# Side-chain swaps in a nanobody against a DUF86 domain protein

The surface covered by this nanobody was a mostly helical patch, with some adjoining loop, on a DUF86 domain-containing protein from Bacteroidales. It mixed hydrophobic side chains with charged ones. All structures and binding outcomes here came from computation, and none from experiment.

Target sequence: MREEIRNVGRLEHMLQAINVLLEYRDKYSETDIKNDPILFFGFAKHIEIIGEAAYKLTLEYKAQHKEAPWAPIEKMRHILVHGYYKIDKDSVMQVLKEDIEPLKPIIQKLFDEELEKHKDEI

Starting nanobody: QVQLQESGGGLVQPGGSLRLSCAASGFTDEIYAMGWFRQAPGKEREFVAASRWYLGTTNYADSVKGRFTISTDNAKNTVYLQMNSLNSGDTAVYYCAALDAFFRRPRKPEHYDYWGQGTQVTVSS

Co-folded model of the target and the binder:
Amino acid sequence: MREEIRNVGRLEHMLQAINVLLEYRDKYSETDIKNDPILFFGFAKHIEIIGEAAYKLTLEYKAQHKEAPWAPIEKMRHILVHGYYKIDKDSVMQVLKEDIEPLKPIIQKLFDEELEKHKDEI
Amino acid sequence: QVQLQESGGGLVQPGGSLRLSCAASGFTDEIYAMGWFRQAPGKEREFVAASRWYLGTTNYADSVKGRFTISTDNAKNTVYLQMNSLNSGDTAVYYCAALDAFFRRPRKPEHYDYWGQGTQVTVSS
């Protein structure tokens, strides 16, 4: 499989994780999420999946699509992987409340375009 | 490493307007949010406005809502603060700041890793 076709799957993984985060954010209160260790780490893991998928996008693709905050997204994953014992739960809640939803249309547009570009090869 | 340089400060009469600029250089692909803070003599540095560099979300301090507008031009690596209807309470040194990670709160000055040198804004008749 060509490297560029793998970017379609990475963008899809980002969208899938985004959609899970938004669906489950609406099902639980902030108190529930912060105080249930399974829920909290489930949310943190899906945020990490977004970062990992962004990390695995080709460098050429990211250089051509600077409309997305690739470096901050990747740094988000790095913080979660290396510091989960020290994660500020209020900062995770801020990301859930303020950043995931506006990220969705950016990634959705990129996915739709990349899928269309490579649809005959998938 | 991001470097920030403010410009556009000065002396202005009450009710007047001023536009601040902050040019970013270095590893600007790492910027998540840009913020404006201000510090009057004898006071703590306070939040003015912030913008998500890529996401477009803006936040304003209550004291400046409706009078100040933050905007970005990512092609020029620049953030602006349009300041209208200025009053004496707006007199301060204004600082541009940059934040490079999602798990930081844009309203909190202690969360910003990169700071400009500041530009003086003085509102007097």

Numbering is sequential along each chain rather than by an antibody scheme. Each mutant carried one swap and was compared with the parent sequence, meaning the best design up to that point.

## CDR1 and CDR2 along the target's proline stretch

With Y54->W in CDR2, binding would probably have been compromised. The binder's tyrosine had rested against target loop residues E67, A68 and P69, whereas the tryptophan mutant could not be placed on the target with confidence. The larger ring may have been too bulky for that spot, and Y54 stayed.

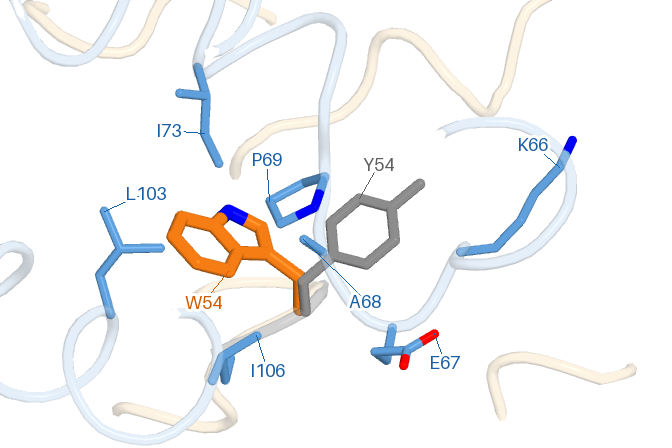
Y54->W near target E67, A68 and P69, with the old side chain gray, the new one orange and target residues blue. The close-ups each come from a single predicted structure, whose polar contacts are dashed; the text goes by what most predictions agree on, which may be fewer bonds.

Under E30->P in CDR1, the interaction was predicted to be strongly disfavoured. The glutamate had only grazed target A71 and P72, yet the proline mutant had no reliable bound model. Proline restricts the backbone and removes its amide hydrogen, so the likelier cause was a distorted CDR1. The swap was dropped.

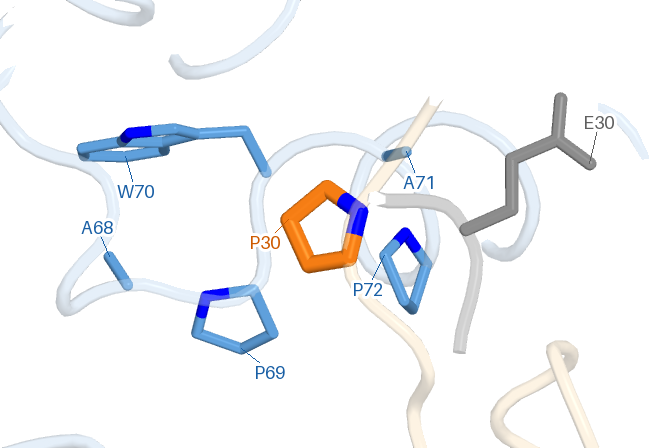
E30->P, laid onto the earlier design's pose, near target P69, A71 and P72.

## The central helices and the CDR loops around them

Taken on its own, F102->M in CDR3 appeared to favour modelled binding by a wide margin. The phenylalanine had touched target P69, P72, I73, M76, V95 and D99. Methionine kept M76 and D99, reached L103 and formed a backbone-to-backbone hydrogen bond with P72.

Elsewhere, binder Y32 met target P69, binder N59 hydrogen-bonded to target E98, and binder P106 settled against target Q94. My inference was that a flexible hydrophobic chain let the loop seat better than a rigid ring did. This mutant became the parent sequence.

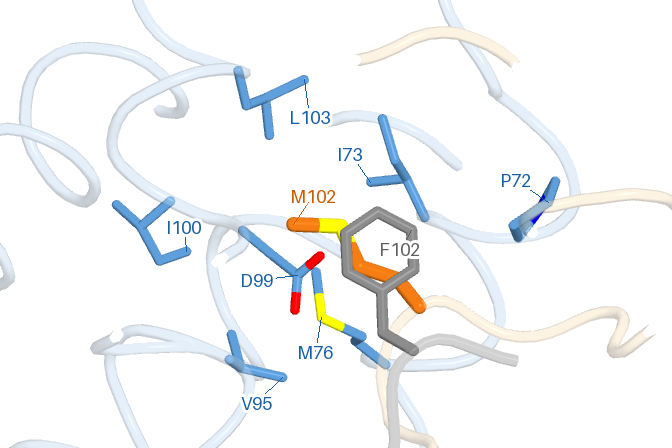
F102->M among target P72, I73, M76, D99 and L103.

The Y32->I mutant, built from that parent, was predicted to be much the weaker binder. This CDR1 tyrosine had lain against target P69 and P72 and both touched and hydrogen-bonded to D99. Isoleucine yielded no trustworthy complex. It lacks the hydroxyl and the flat ring that stacks well on prolines, and either loss could have mattered. Y32 was retained.

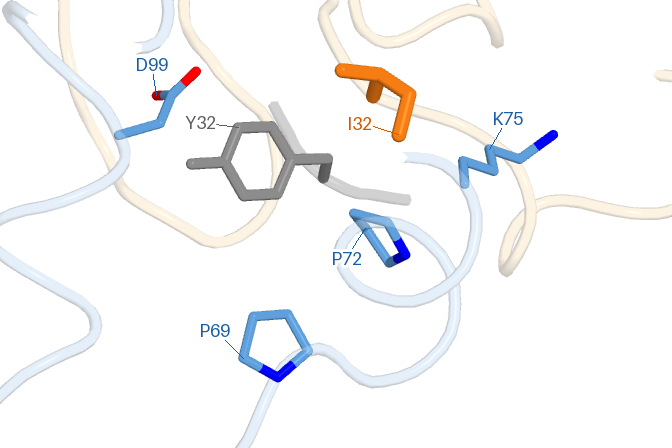
Y32->I beside target P69, P72 and D99.

## The far end of CDR3

With P106->I, binding would probably have been improved. Like the proline, isoleucine leaned on target Q94, but it added a backbone hydrogen bond to that residue, plausibly because replacing proline frees an amide hydrogen. Binder R104 also bonded to Q94 through its backbone, and binder M102 traded target L103 for I73. I106 was carried forward.

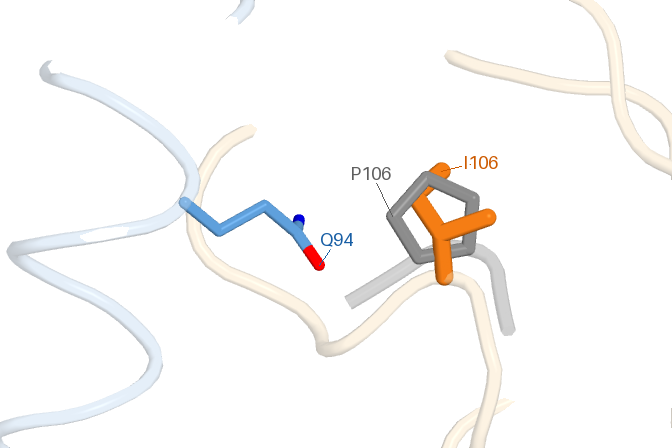
P106->I next to target Q94.

Under K108->R, the interaction was predicted to be heavily disfavoured. Neither side chain made lasting contact with the target, and both are positive, so local contacts did not explain it. However, binder M102 lost its backbone bond to target P72, and binder F103 lost its bond to S91 and its contact with L80. That suggested an indirect shift of CDR3, and K108 stayed.

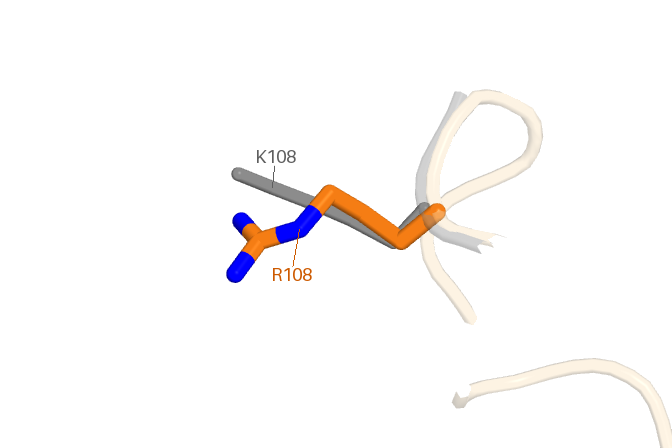
K108->R, with no target residue close enough to be drawn.

On its own, R104->G appeared to favour predicted binding. The arginine had held target Q94 through its backbone, and glycine kept that hydrogen bond. Next door, binder F103 gained target I87, while binder A101 slipped off target K75. The long side chain seemed dispensable, and glycine's flexibility may have helped the loop settle. G104 joined M102 and I106 in the parent sequence.

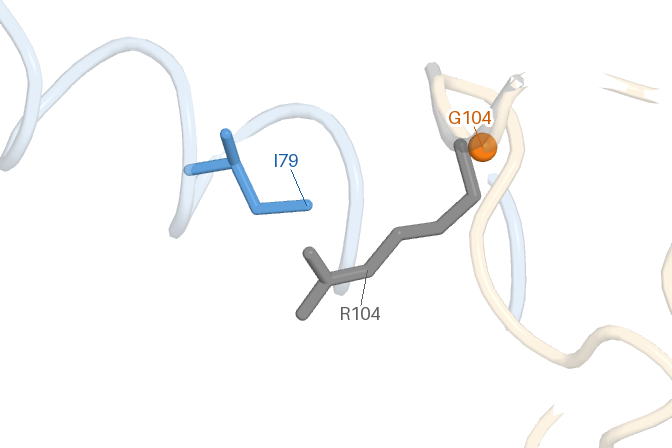
R104->G near target I79.

## Around target Q94, E98 and D99

The Y32->F mutant came out as the weaker binder in the prediction. In this parent, the tyrosine hydrogen-bonded to target Q94 and D99. Phenylalanine still lay against P72 and D99 and picked up P69, but made neither bond. Together with the larger loss for isoleucine, this suggested that ring and hydroxyl both contributed. The tyrosine stayed.

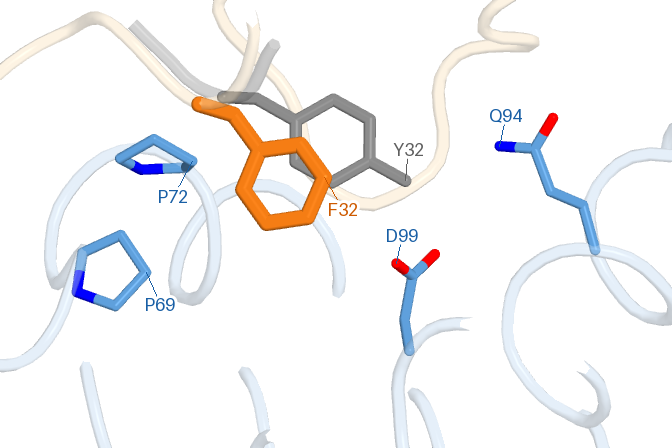
Y32->F among target P69, P72, Q94 and D99.

With R52->M in CDR2, binding would probably have been badly compromised. The arginine had formed salt bridges with target E98 and D99, and no dependable bound arrangement emerged for methionine. A neutral chain presumably left those acids without a charged partner, so the swap was discarded.

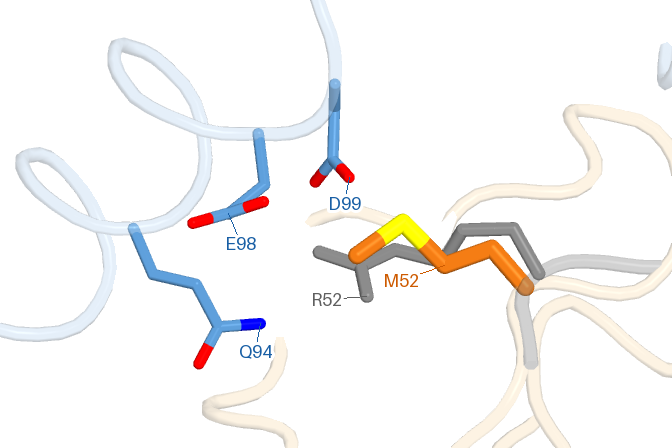
R52->M facing target Q94, E98 and D99.

## The hydrophobic patch and the rim by target P102

Under F103->I, the interaction was predicted to be essentially unaffected. The CDR3 phenylalanine had covered target M76, I79, L80, I87, S91 and V92, with a backbone hydrogen bond to S91. Isoleucine gave up I87 and that bond but kept the rest and added V95. The patch apparently accepted a sizeable aliphatic group as well as a ring. With no clear gain, F103 remained.

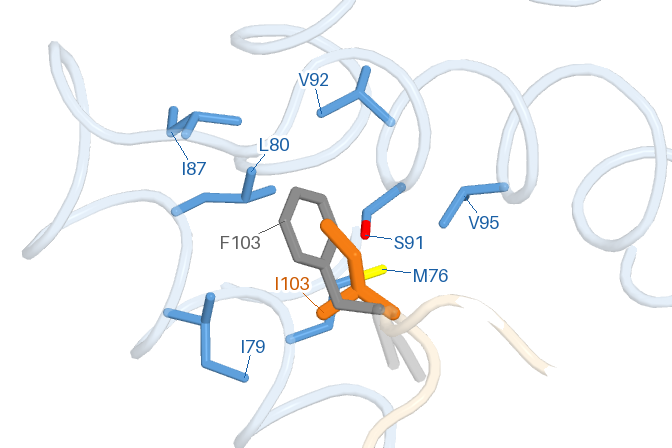
F103->I against target M76, I79, L80, I87, V92 and V95.

T57->L in CDR2, taken alone, appeared binding-neutral in the model. Threonine had hydrogen-bonded to the backbone of target E98, whereas leucine nestled against E98 and P102. Binder N59 also lost its bond to E98. The new packing seemed to roughly repay the lost polar contacts, and the parent was unchanged.

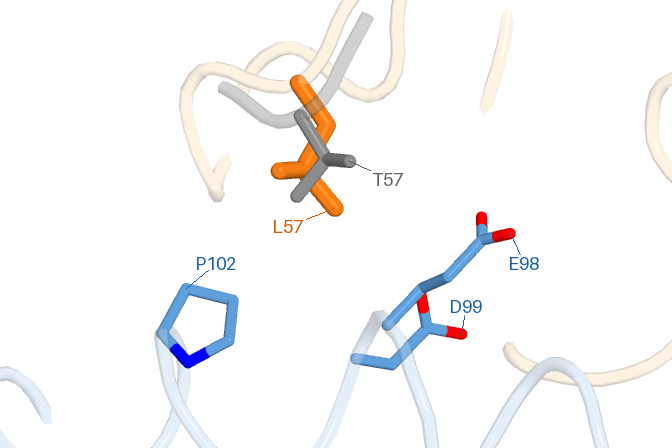
T57->L beside target E98, D99 and P102.

The F103->A mutant was computed to be by far the weaker binder. Alanine preserved the backbone bond to target S91 but none of the ring's packing. Isoleucine had shown the reverse pattern and was tolerated, so filling the hydrophobic patch seemed to matter more than that bond. F103 was kept.

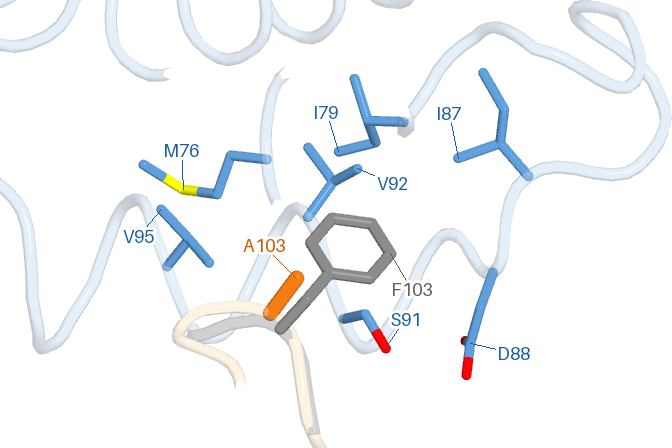
F103->A near target M76, I79, I87, S91 and V92.

## The charged edges

With E30->M, binding would probably have been left about the same. In this parent, the binder's glutamate formed a salt bridge with target K75, while methionine merely brushed A71 and P72. The bridge appeared to be worth little, as is common for exposed ion pairs. The swap was not adopted.

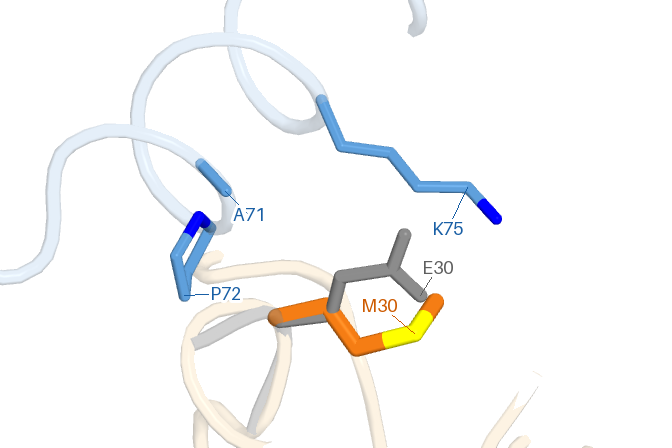
E30->M near target A71, P72 and K75.

Under E30->S, the interaction was likewise predicted to be about unchanged. Serine also gave up the K75 bridge and only skimmed target A71 and P72. Neither size nor charge seemed important here, which fitted a backbone explanation for the earlier proline result. E30 stayed.

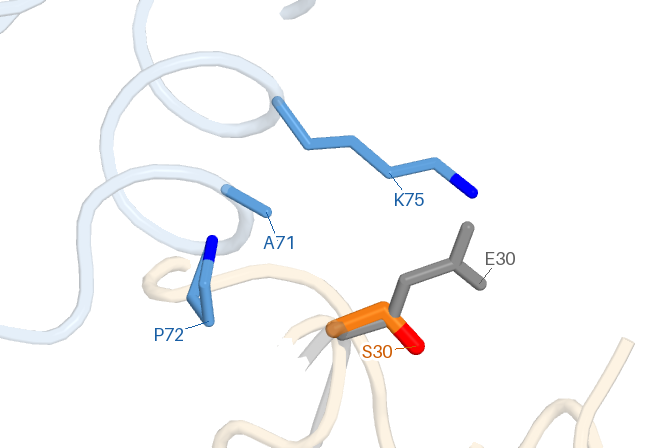
E30->S near target A71, P72 and K75.

By itself, R52->H appeared to disfavour predicted binding sharply. Histidine still hydrogen-bonded to target E98 and D99, but the salt bridges were gone, and binder Y54 came away from target E67 and A68. Histidine is shorter and mostly uncharged at neutral pH, so this result, like the methionine one, pointed to a need for a long, positive side chain. R52 was retained.

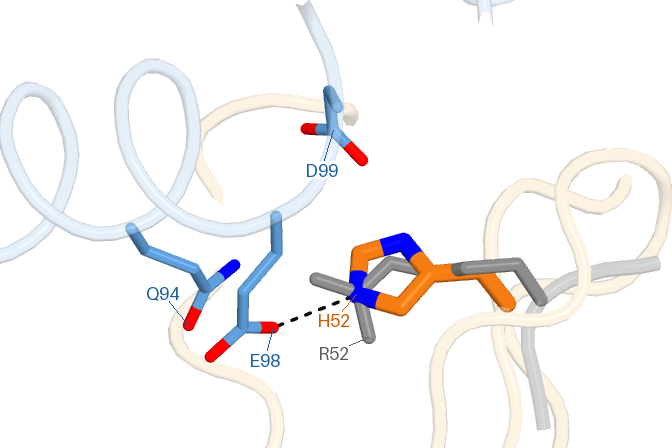
R52->H facing target Q94, E98 and D99.

## What this target wanted from a binder

The best design combined F102->M, P106->I and R104->G. Its interface was modelled with confidence, and its predicted binding was far better than that of the starting nanobody.

Final sequence: QVQLQESGGGLVQPGGSLRLSCAASGFTDEIYAMGWFRQAPGKEREFVAASRWYLGTTNYADSVKGRFTISTDNAKNTVYLQMNSLNSGDTAVYYCAALDAMFGRIRKPEHYDYWGQGTQVTVSS

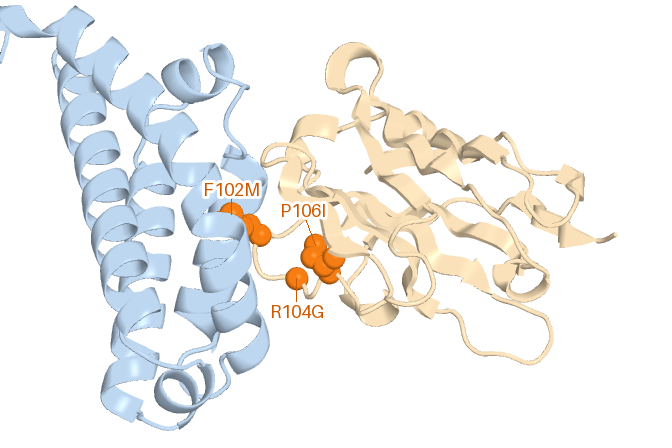
The whole final complex, with the target pale blue, the binder pale orange and side chains that differ from the start as orange spheres.

The predictions favoured a hydrophobic CDR3 tip, with flexible methionine at binder position 102 against target P72, I73 and M76, and phenylalanine or isoleucine at 103 over M76, I79, L80 and V92. Glycine at 104 and isoleucine at 106 suited the stretch whose backbone bonded to target Q94.

Outside CDR3, they favoured arginine at 52 against target E98 and D99, tyrosine with its hydroxyl at 32, and tyrosine over tryptophan at 54. Binder positions 30 and 57 were more forgiving. The swaps to avoid were those that removed the charge at 52, the ring or hydroxyl at 32 or the bulk at 103, along with proline at 30 and the seemingly conservative arginine at 108.